# Reshaping an antibody interface on a streptococcal N-acetyltransferase

The target was an N-acetyltransferase from Streptococcus, or possibly one domain of it: MSVVKIRSQEPSDGPALFQLYAQQGWDSFSQELLEQLLTASHWLMLEQEGQIIGSARYLTDGLRTVYLCELLVKAEYRRQGYGSQLMAELRRRYPGLRIDLISGADIFYDSLKMTRRGMGYRSKPEI

The starting binder was an antibody Fv: VH: QVQLVQSGAEVKKPGSSVKVSCKSSGGKFSNFIFSWVRQAPGQGLDWMGGINVRNGIRAYAQKFQGRVTISADIFSNTAYMELNSLTSEDTAVYFCARADVFRDDGGMDVWGQGTTVTVSS VL: QSALTQPPAVSGTPGQRVTISCSGSDSKVEYLFINWYQQFPGTAPKLLIYSDDSRPSVVPDRFSGSKSGTSASLAISGLQSEDEAEYYCAATQNVFGPYVFGGGTQLTVL

Predicted complex (target, then binder):
């Protein structure tokens, strides 16, 4: 019925990304920060009929590693395979690179047959 | 004002080298991949290679590997392409073009005016 | 080295719709981003279509792109005399390249 497209970011995506991140409860991502990140990292936008219903933010050197920073799907669109489609698109763009992440959803990444490589660590930011 | 301005036309002898410059304005220089594309008279577009300004990593088309060197100078916002061991088959217009390094699907959206290189004996 | 095949020439009359095809030697076009470029004689190429079917805001909406299986197409509706130019498809997996261009298609407006 509705056509779904995965594309890179456009400058106008900021407000929709803010709504998506806010729905996840990630309040440390202000709209200003997200708009700055649109020009400072790589993005996938999952779009249905002109509306952004999911996103992925990633970093890469283009040679060895893609690091997946966040992967989000709007709550009402979850469990319909869209997270898997975002991951498949990342693999399609960088088939020879490994994809690393810190998981918040182990069952999902296990279902994609990704290998658990160890515990993730995060240092607290200093002000 | 977004533009790429290339160096002027060159006439070269076989066996020599040519180095073409491409000065970028508009946007942060390190946010782009700069590519070089050539077009022989009456022929199509031929991708030669490119450089990621952020990390200096270069990629080259197989047919030009070993003869072409692509570089960039962040202080002058200028990308360069040097082609060695010229033959008459290298007579062409050489274009530079750029793409946003963070948009994998965005294409080469800004192009230079082209630099004519003529190789004659 | 993936080859992209385009017809060498197409023609149409003002007001008609024309299409220009771009096909790969196998199914790899399905997995690549297809861009389309317009080039007038003596000038640099201009990006018309990126990401298979996306259009820069400055490009008229009578230009459209599509991709299906092993081929991609550029469609020009409402053909105008100023559309007479050379058209190239190009393919890549990501922004780092490599890029592969098709051979080009000369569009003549009769």
């Amino acid at each position: 019925m509705s056509v779904v497209k995965i594309r890179s970011q456009e400058p106008s995506d900021g407000p929709a990304l803010f709504q998506l991140y806010a729905q996840q409860g990630w309040d440390s991502f202000s709209q200003e920060l997200l708009e700055q990140l649109l020009t400072a990292s790589h993005w996938l936008m999952l779009e249905q009929e002109g509306q952004i219903i999911g996103s992925a933010r990633y970093l890469t050197d283009g040679l060895r590693t893609v690091y997946l920073c966040e992967l989000l799907v709007k709550a009402e669109y979850r469990r319909q395979g869209y997270g898997s489609q975002l991951m498949a698109e990342l693999r399609r763009r960088y088939p020879g690179l490994r994809i690393d992440l810190i998981s918040g959803a182990d069952i999902f990444y296990d279902s994609l047959k990704m290998t658990r490589r160890g515990m993730g660590y995060r240092s607290k930011p200093e002000i | 004002q977004v533009q790429l301005v290339q160096s002027g036309a060159e006439v070269k002898k076989p066996g020599s080298s040519v180095k073409v410059s491409c000065k970028s304005s508009g946007g942060k220089f390190s946010n782009f991949i700069f590519s070089w594309v050539r077009q022989a008279p009456g022929q199509g577009l031929d991708w030669m290679g490119g450089i990621n300004v952020r990390n200096g990593i270069r990629a080259y088309a197989q047919k030009f590997q070993g003869r072409v060197t692509i570089s960039a100078d962040i202080f002058s916002n200028t990308a360069y392409m040097e082609l060695n061991s010229l033959t008459s088959e290298d007579t062409a217009v050489y274009f530079c073009a750029r793409a946003d390094v963070f948009r994998d699907d965005g294409g080469m959206d800004v192009w230079g005016q082209g630099t004519t290189v003529t190789v004659s004996s | 080295q993936s080859a992209l095949t385009q017809p060498p020439a197409v023609s149409g009359t003002p007001g008609q719709r024309v299409t220009i095809s771009c096909s790969g030697s196998d199914s790899k076009v399905e997995y690549l981003f297809i861009n389309w470029y317009q080039q007038f004689p003596g000038t640099a190429p201009k990006l018309l279509i990126y990401s298979d079917d996306s259009r820069p805001s400055v490009v008229p909406d009578r230009f459209s792109g599509s991709k299906s299986g092993t081929s991609a197409s550029l469609a020009i509706s409402g053909l105008q005399s100023e559309d007479e130019a050379e058209y190239y498809c190009a393919a890549t997996q990501n922004v780092f390249g490599p890029y592969v261009f098709g051979g080009g298609t000369q569009l003549t407006v009769l």

Binder residues are marked HC (heavy chain) or LC (light chain), unmarked residues belong to the target, and numbering is sequential along each chain. All structures and binding effects here were computed, not measured.

The site joined four target stretches: K5 to E10, L38 to W43, Y58 to L63, and E89 to P95. Each mutant was compared with the reference, the best design so far, which was replaced only when a mutant improved on it.

## The heavy-chain loops and LC 96

For the starting binder, HC V53A with HC A99M was predicted to hinder binding greatly. Neither original residue, in CDR-H2 and CDR-H3 respectively, touched the target steadily, and the mutant could not be placed reliably, so contacts did not explain the loss.

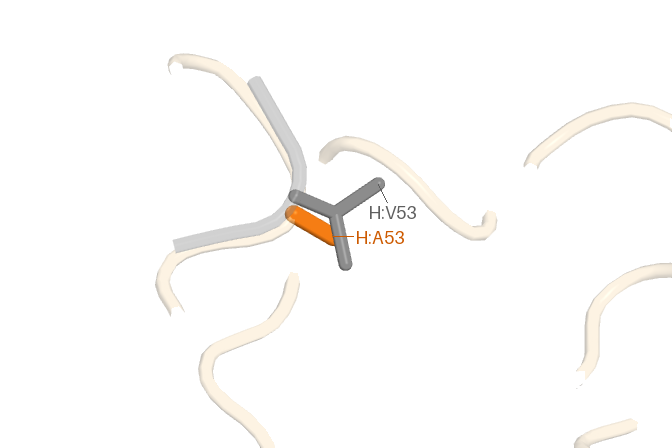
HC V53A is overlaid on the reference pose, old side chain gray and new orange, with no target residue (blue in other close-ups) near enough to draw. Each close-up shows one of several predicted models, with close polar atoms joined by dashes; the text counts only contacts that most of the models share.

Adding HC D105I, LC D53T and LC F96L was expected to make binding much weaker. HC D105 had hydrogen-bonded to S8 and formed a salt bridge with R93, LC D53 had paired with K5, and LC F96 had rested against T60, G62 and Y94. No dependable pose emerged, perhaps because both charges and the ring were gone.

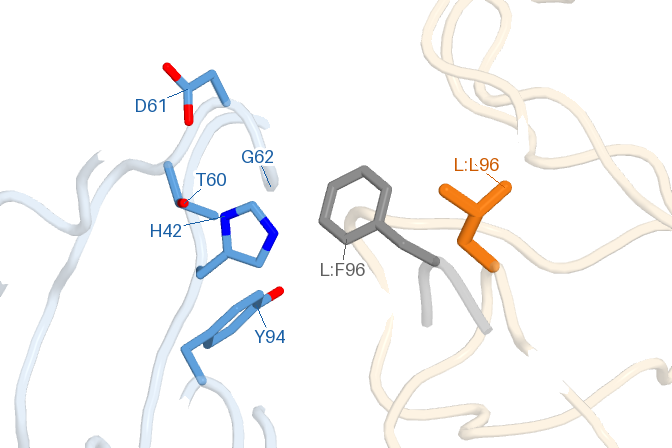
LC F96L is overlaid on the reference pose beside T60, G62 and Y94.

Carrying LC L32M and LC F96Y, the binder was predicted to attach less firmly. LC L32 had only grazed R92, while tyrosine added a hydroxyl to the ring near G62. The mutant's placement was uncertain, leaving the cause unclear.

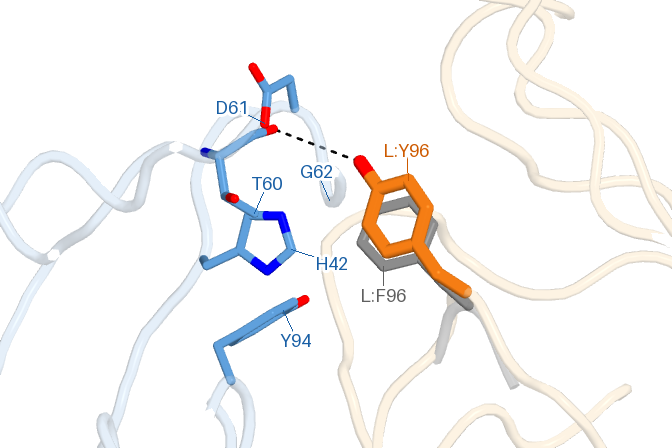
LC F96Y is shown with T60, D61, G62 and Y94.

## Around target H42 and G62

HC F102T, LC Y31N and LC L32M together helped predicted binding and were carried forward. HC F102 had lain across T39 to H42. The smaller, polar threonine kept contact with S41 and H42, hydrogen-bonded to Q9 and bonded to H42 through its backbone, suggesting a better match to this polar patch.

In CDR-L1, LC N31 preserved the backbone bond to R92, and LC M32 still only brushed that residue. Elsewhere, HC R54 and LC Q93 gained bonds to the backbones of T39 and R92 respectively, while HC D104 lost its salt bridge with R93. No single change could be credited.

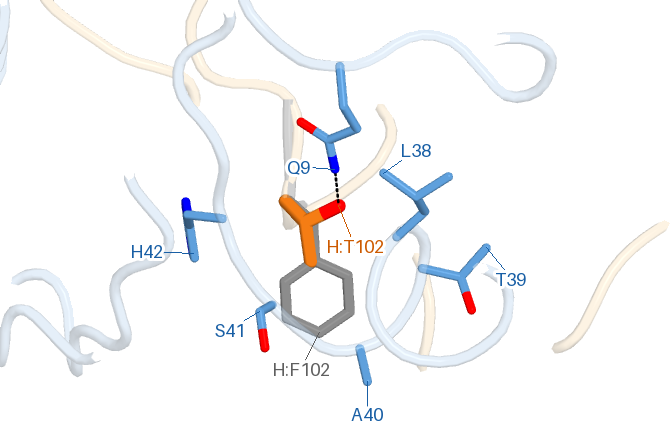
HC F102T is shown with Q9 and L38 to H42.

Adding LC F96Y and LC Y99W in CDR-L3 was expected to tighten binding, and both joined the reference. The ring at LC 96 traded H42 and T60 for D61 while keeping G62 and Y94, and HC I57 also reached D61. LC 99 made no lasting contact before or after. LC F96Y had now accompanied both a loss and a gain, so its companion changes or the background probably mattered.

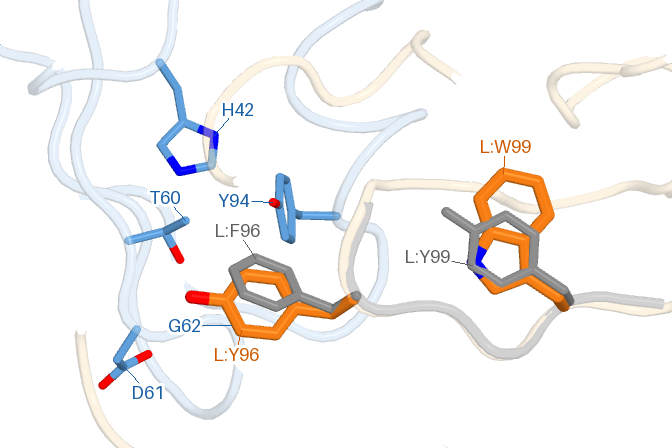
LC F96Y and LC Y99W are shown with T60, D61, G62 and Y94.

With HC V53A and HC A99M retried on this reference, the binder was predicted to attach far less firmly. Again, neither position had made steady contact, and no reliable pose was found. An indirect effect on loop shape was possible.

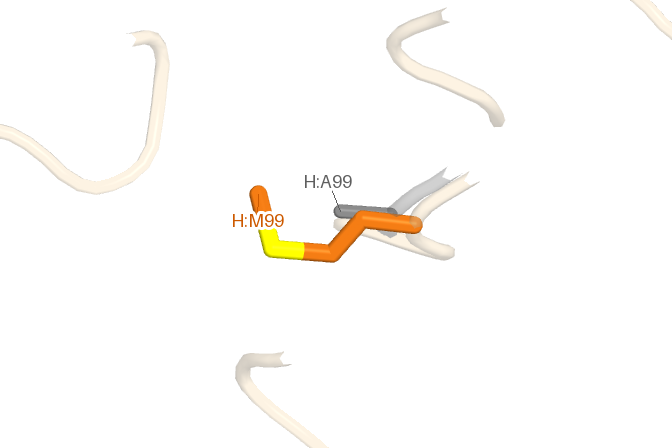
HC A99M is overlaid on the reference pose, with no target residue close enough to draw.

## The target's S8 loop and Y94 surface

HC R103N with HC D105E hindered modelled binding severely. In CDR-H3, HC R103 had paired with E10 and bonded to the Q9 backbone, while HC D105 had held S8 and R93. The new pose was unresolved, but asparagine lacked arginine's charge and reach, and glutamate may have been too long for the S8 bonds.

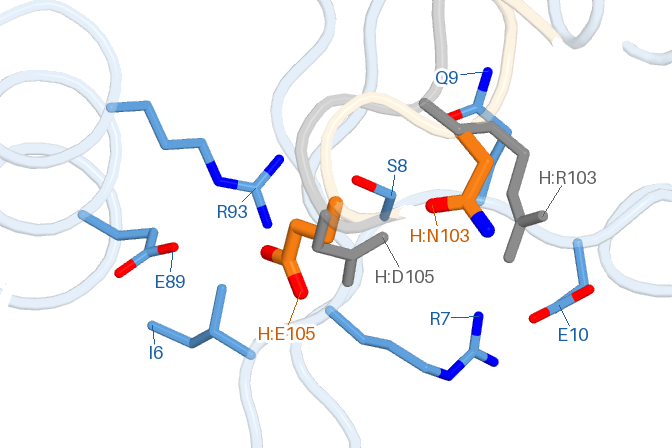
HC R103N and HC D105E are overlaid on the reference pose near S8, Q9, E10 and R93.

Introducing HC I57N, LC Q93E and LC N94W was expected to weaken binding sharply. HC I57 had leaned on D61 and L63, LC Q93 on P95, and LC N94 on Y94 while bonding to the R93 backbone. Without a trustworthy pose, lost hydrophobic contact, added charge and tryptophan's bulk all remained possible causes.

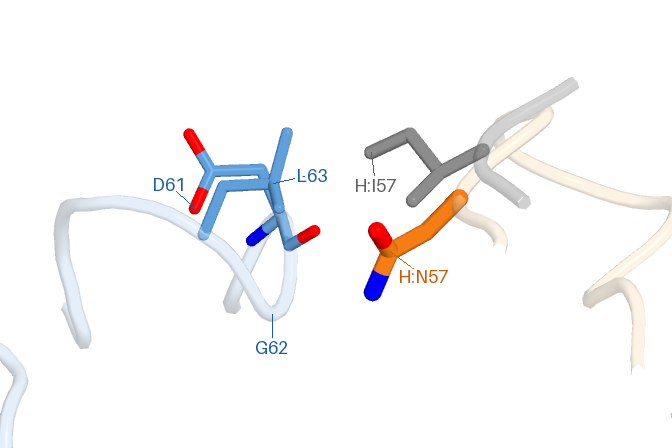
HC I57N is overlaid on the reference pose beside D61, G62 and L63.

Carrying HC A99M and LC G97K, the binder was predicted to attach more firmly and became the reference. Neither position touched the target steadily before or after, suggesting an indirect effect. LC Y96 gained a hydrogen bond to the T60 backbone, while HC I57 lost contact with D61. Since HC M99 was tolerated here, the earlier losses probably arose from HC V53A or from that particular pairing.

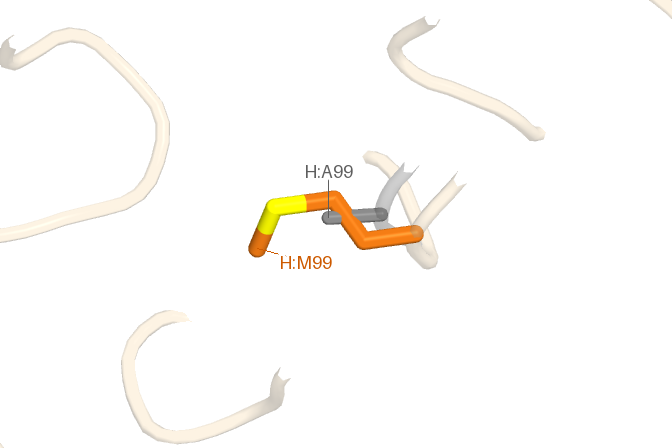
HC A99M is shown with no target residue within drawing distance.

For this binder, HC D105Q with LC Y96K was computed to hinder binding greatly. Neutral glutamine could not reproduce the R93 salt bridge, and lysine lacked the flat ring that had covered D61, G62 and Y94. Either might explain why the mutant found no convincing pose.

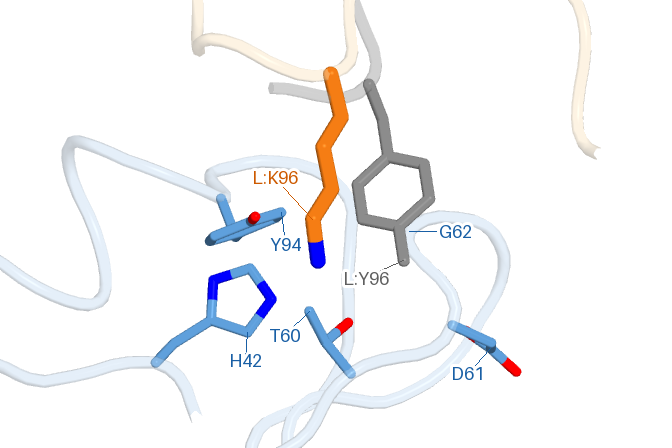
LC Y96K is overlaid on the reference pose near T60, D61, G62 and Y94.

## Contacts with target T39, R92 and K5

Adding HC R54D, HC I57H and LC N31W was expected to make binding far weaker. HC R54 had bonded to the backbones of T39 and A40, HC I57 had touched L63, and LC N31 had held R92. The mutant's placement was unreliable. Aspartate could not donate hydrogen bonds as arginine did, a plausible cost, whereas LC 31 had already accommodated an aromatic ring in the starting binder.

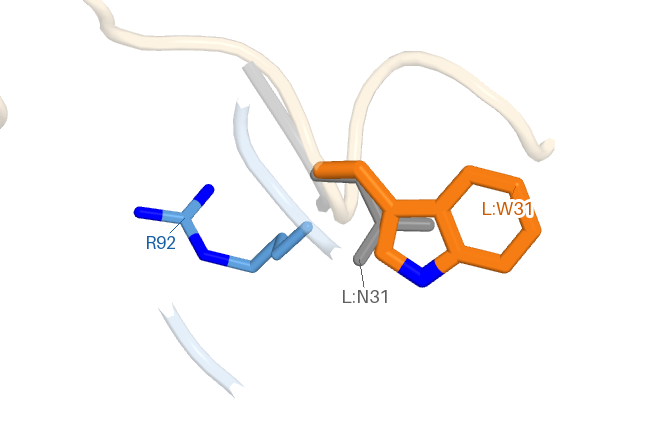
LC N31W is overlaid on the reference pose beside R92.

With LC D53E and LC N94I, the binder was predicted to hold on much less firmly. Glutamate in CDR-L2 kept the charge but lost the K5 salt bridge, showing that a conservative change need not conserve a contact. Isoleucine lay against R93 and Y94 without asparagine's bond to the R93 backbone. HC D104 also lost its packing against R93 and Y94, and HC T102 exchanged its backbone bond to H42 for a bond to the T39 backbone.

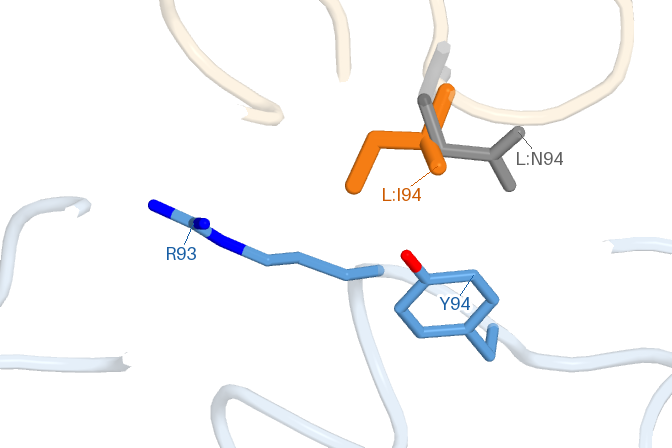
LC N94I is shown with R93 and Y94.

## CDR-H3 and the light-chain contacts

HC T102A, HC D104S and LC D53K together hindered predicted binding severely, leaving no credible pose. Alanine removed the hydroxyl near Q9 and S41, and serine shortened an aspartate that had bonded to H42, Y58 and Y94. Lysine put a positive charge where K5 had met a negative one. Each could have contributed.

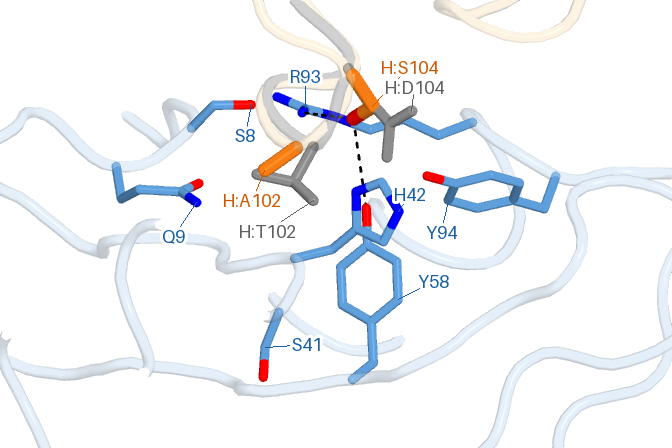
HC T102A and HC D104S are shown with Q9, S41, H42, Y58 and Y94.

Introducing HC R103L, LC Y50R and LC N94M was expected to loosen binding greatly. HC R103 and the framework residue LC Y50 had both engaged E10, and LC N94 had bonded to the R93 backbone. The new contacts could not be established, but replacing both partners of E10 was a likely liability.

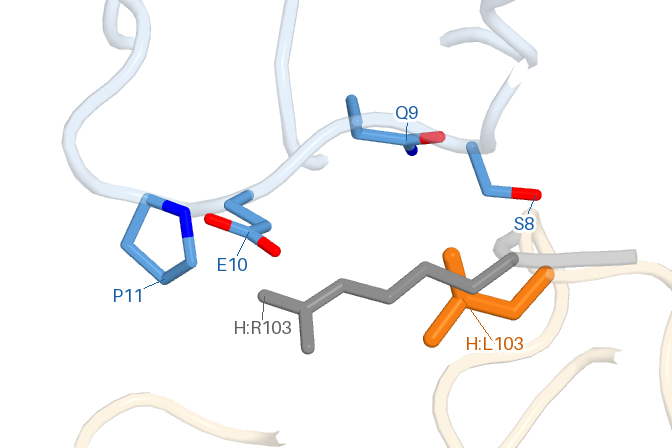
HC R103L is shown with S8, Q9, E10 and P11.

Carrying HC R103Y, LC N31D and LC M32E, the binder was predicted to attach far less firmly. Its pose was uncertain. Acidic side chains near R92 looked complementary, but any benefit may have been outweighed by losing the arginine that paired with E10.

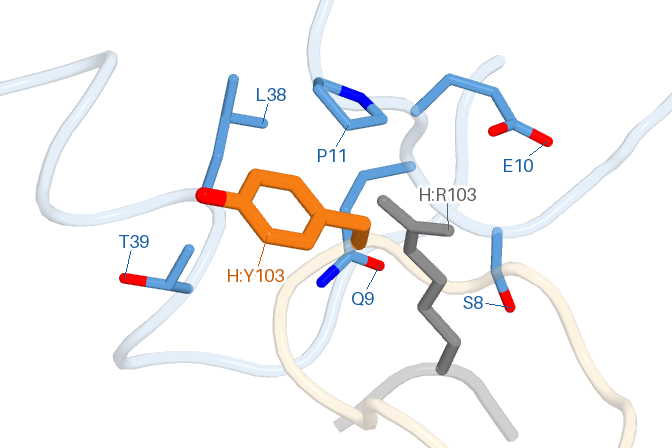
HC R103Y is overlaid on the reference pose near Q9, E10, L38 and T39.

HC D105G with LC Y96D was computed to hinder binding greatly. Glycine lost the contacts with S8 and R93, while aspartate merely grazed G62, giving up tyrosine's broad contact and its T60 bond. HC I57 newly touched G62, apparently too little to compensate.

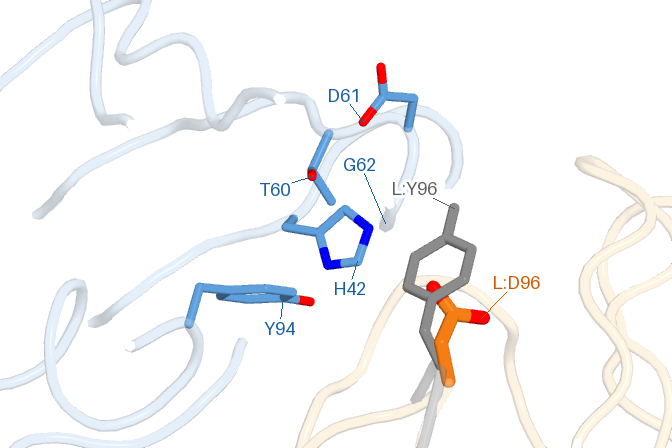
LC Y96D is shown with T60, D61, G62 and Y94.

## The whole interface

The best design combined HC A99M and HC F102T with LC Y31N, LC L32M, LC F96Y, LC G97K and LC Y99W. It was predicted to bind far better than the starting Fv, with a confidently modelled interface.

Its sequence was: VH: QVQLVQSGAEVKKPGSSVKVSCKSSGGKFSNFIFSWVRQAPGQGLDWMGGINVRNGIRAYAQKFQGRVTISADIFSNTAYMELNSLTSEDTAVYFCARMDVTRDDGGMDVWGQGTTVTVSS VL: QSALTQPPAVSGTPGQRVTISCSGSDSKVENMFINWYQQFPGTAPKLLIYSDDSRPSVVPDRFSGSKSGTSASLAISGLQSEDEAEYYCAATQNVYKPWVFGGGTQLTVL

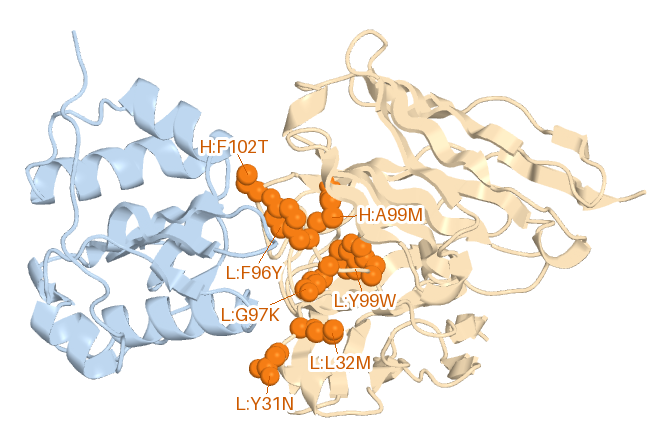
The final complex is shown with the target pale blue, the binder pale orange and the side chains that differ from the start as orange spheres.

The predictions favored a polar CDR-H3: threonine at HC 102 against Q9, S41 and H42, arginine at HC 103 for E10, aspartate at HC 104 for H42, Y58 and Y94, and aspartate at HC 105 for S8 and R93. Around it, they favored an aromatic ring at LC 96 against G62 and Y94, asparagine at LC 94 for the R93 backbone, and aspartate at LC 53 for K5. HC R54, HC I57 and LC Y50 supplied supporting contacts.

Because changes came in groups, these preferences remained inferences. The predictions argued against removing or reversing the paired charges, lengthening aspartate to glutamate at HC 105 or LC 53, losing the LC 96 ring, making LC 94 hydrophobic, and combining HC V53A with HC A99M.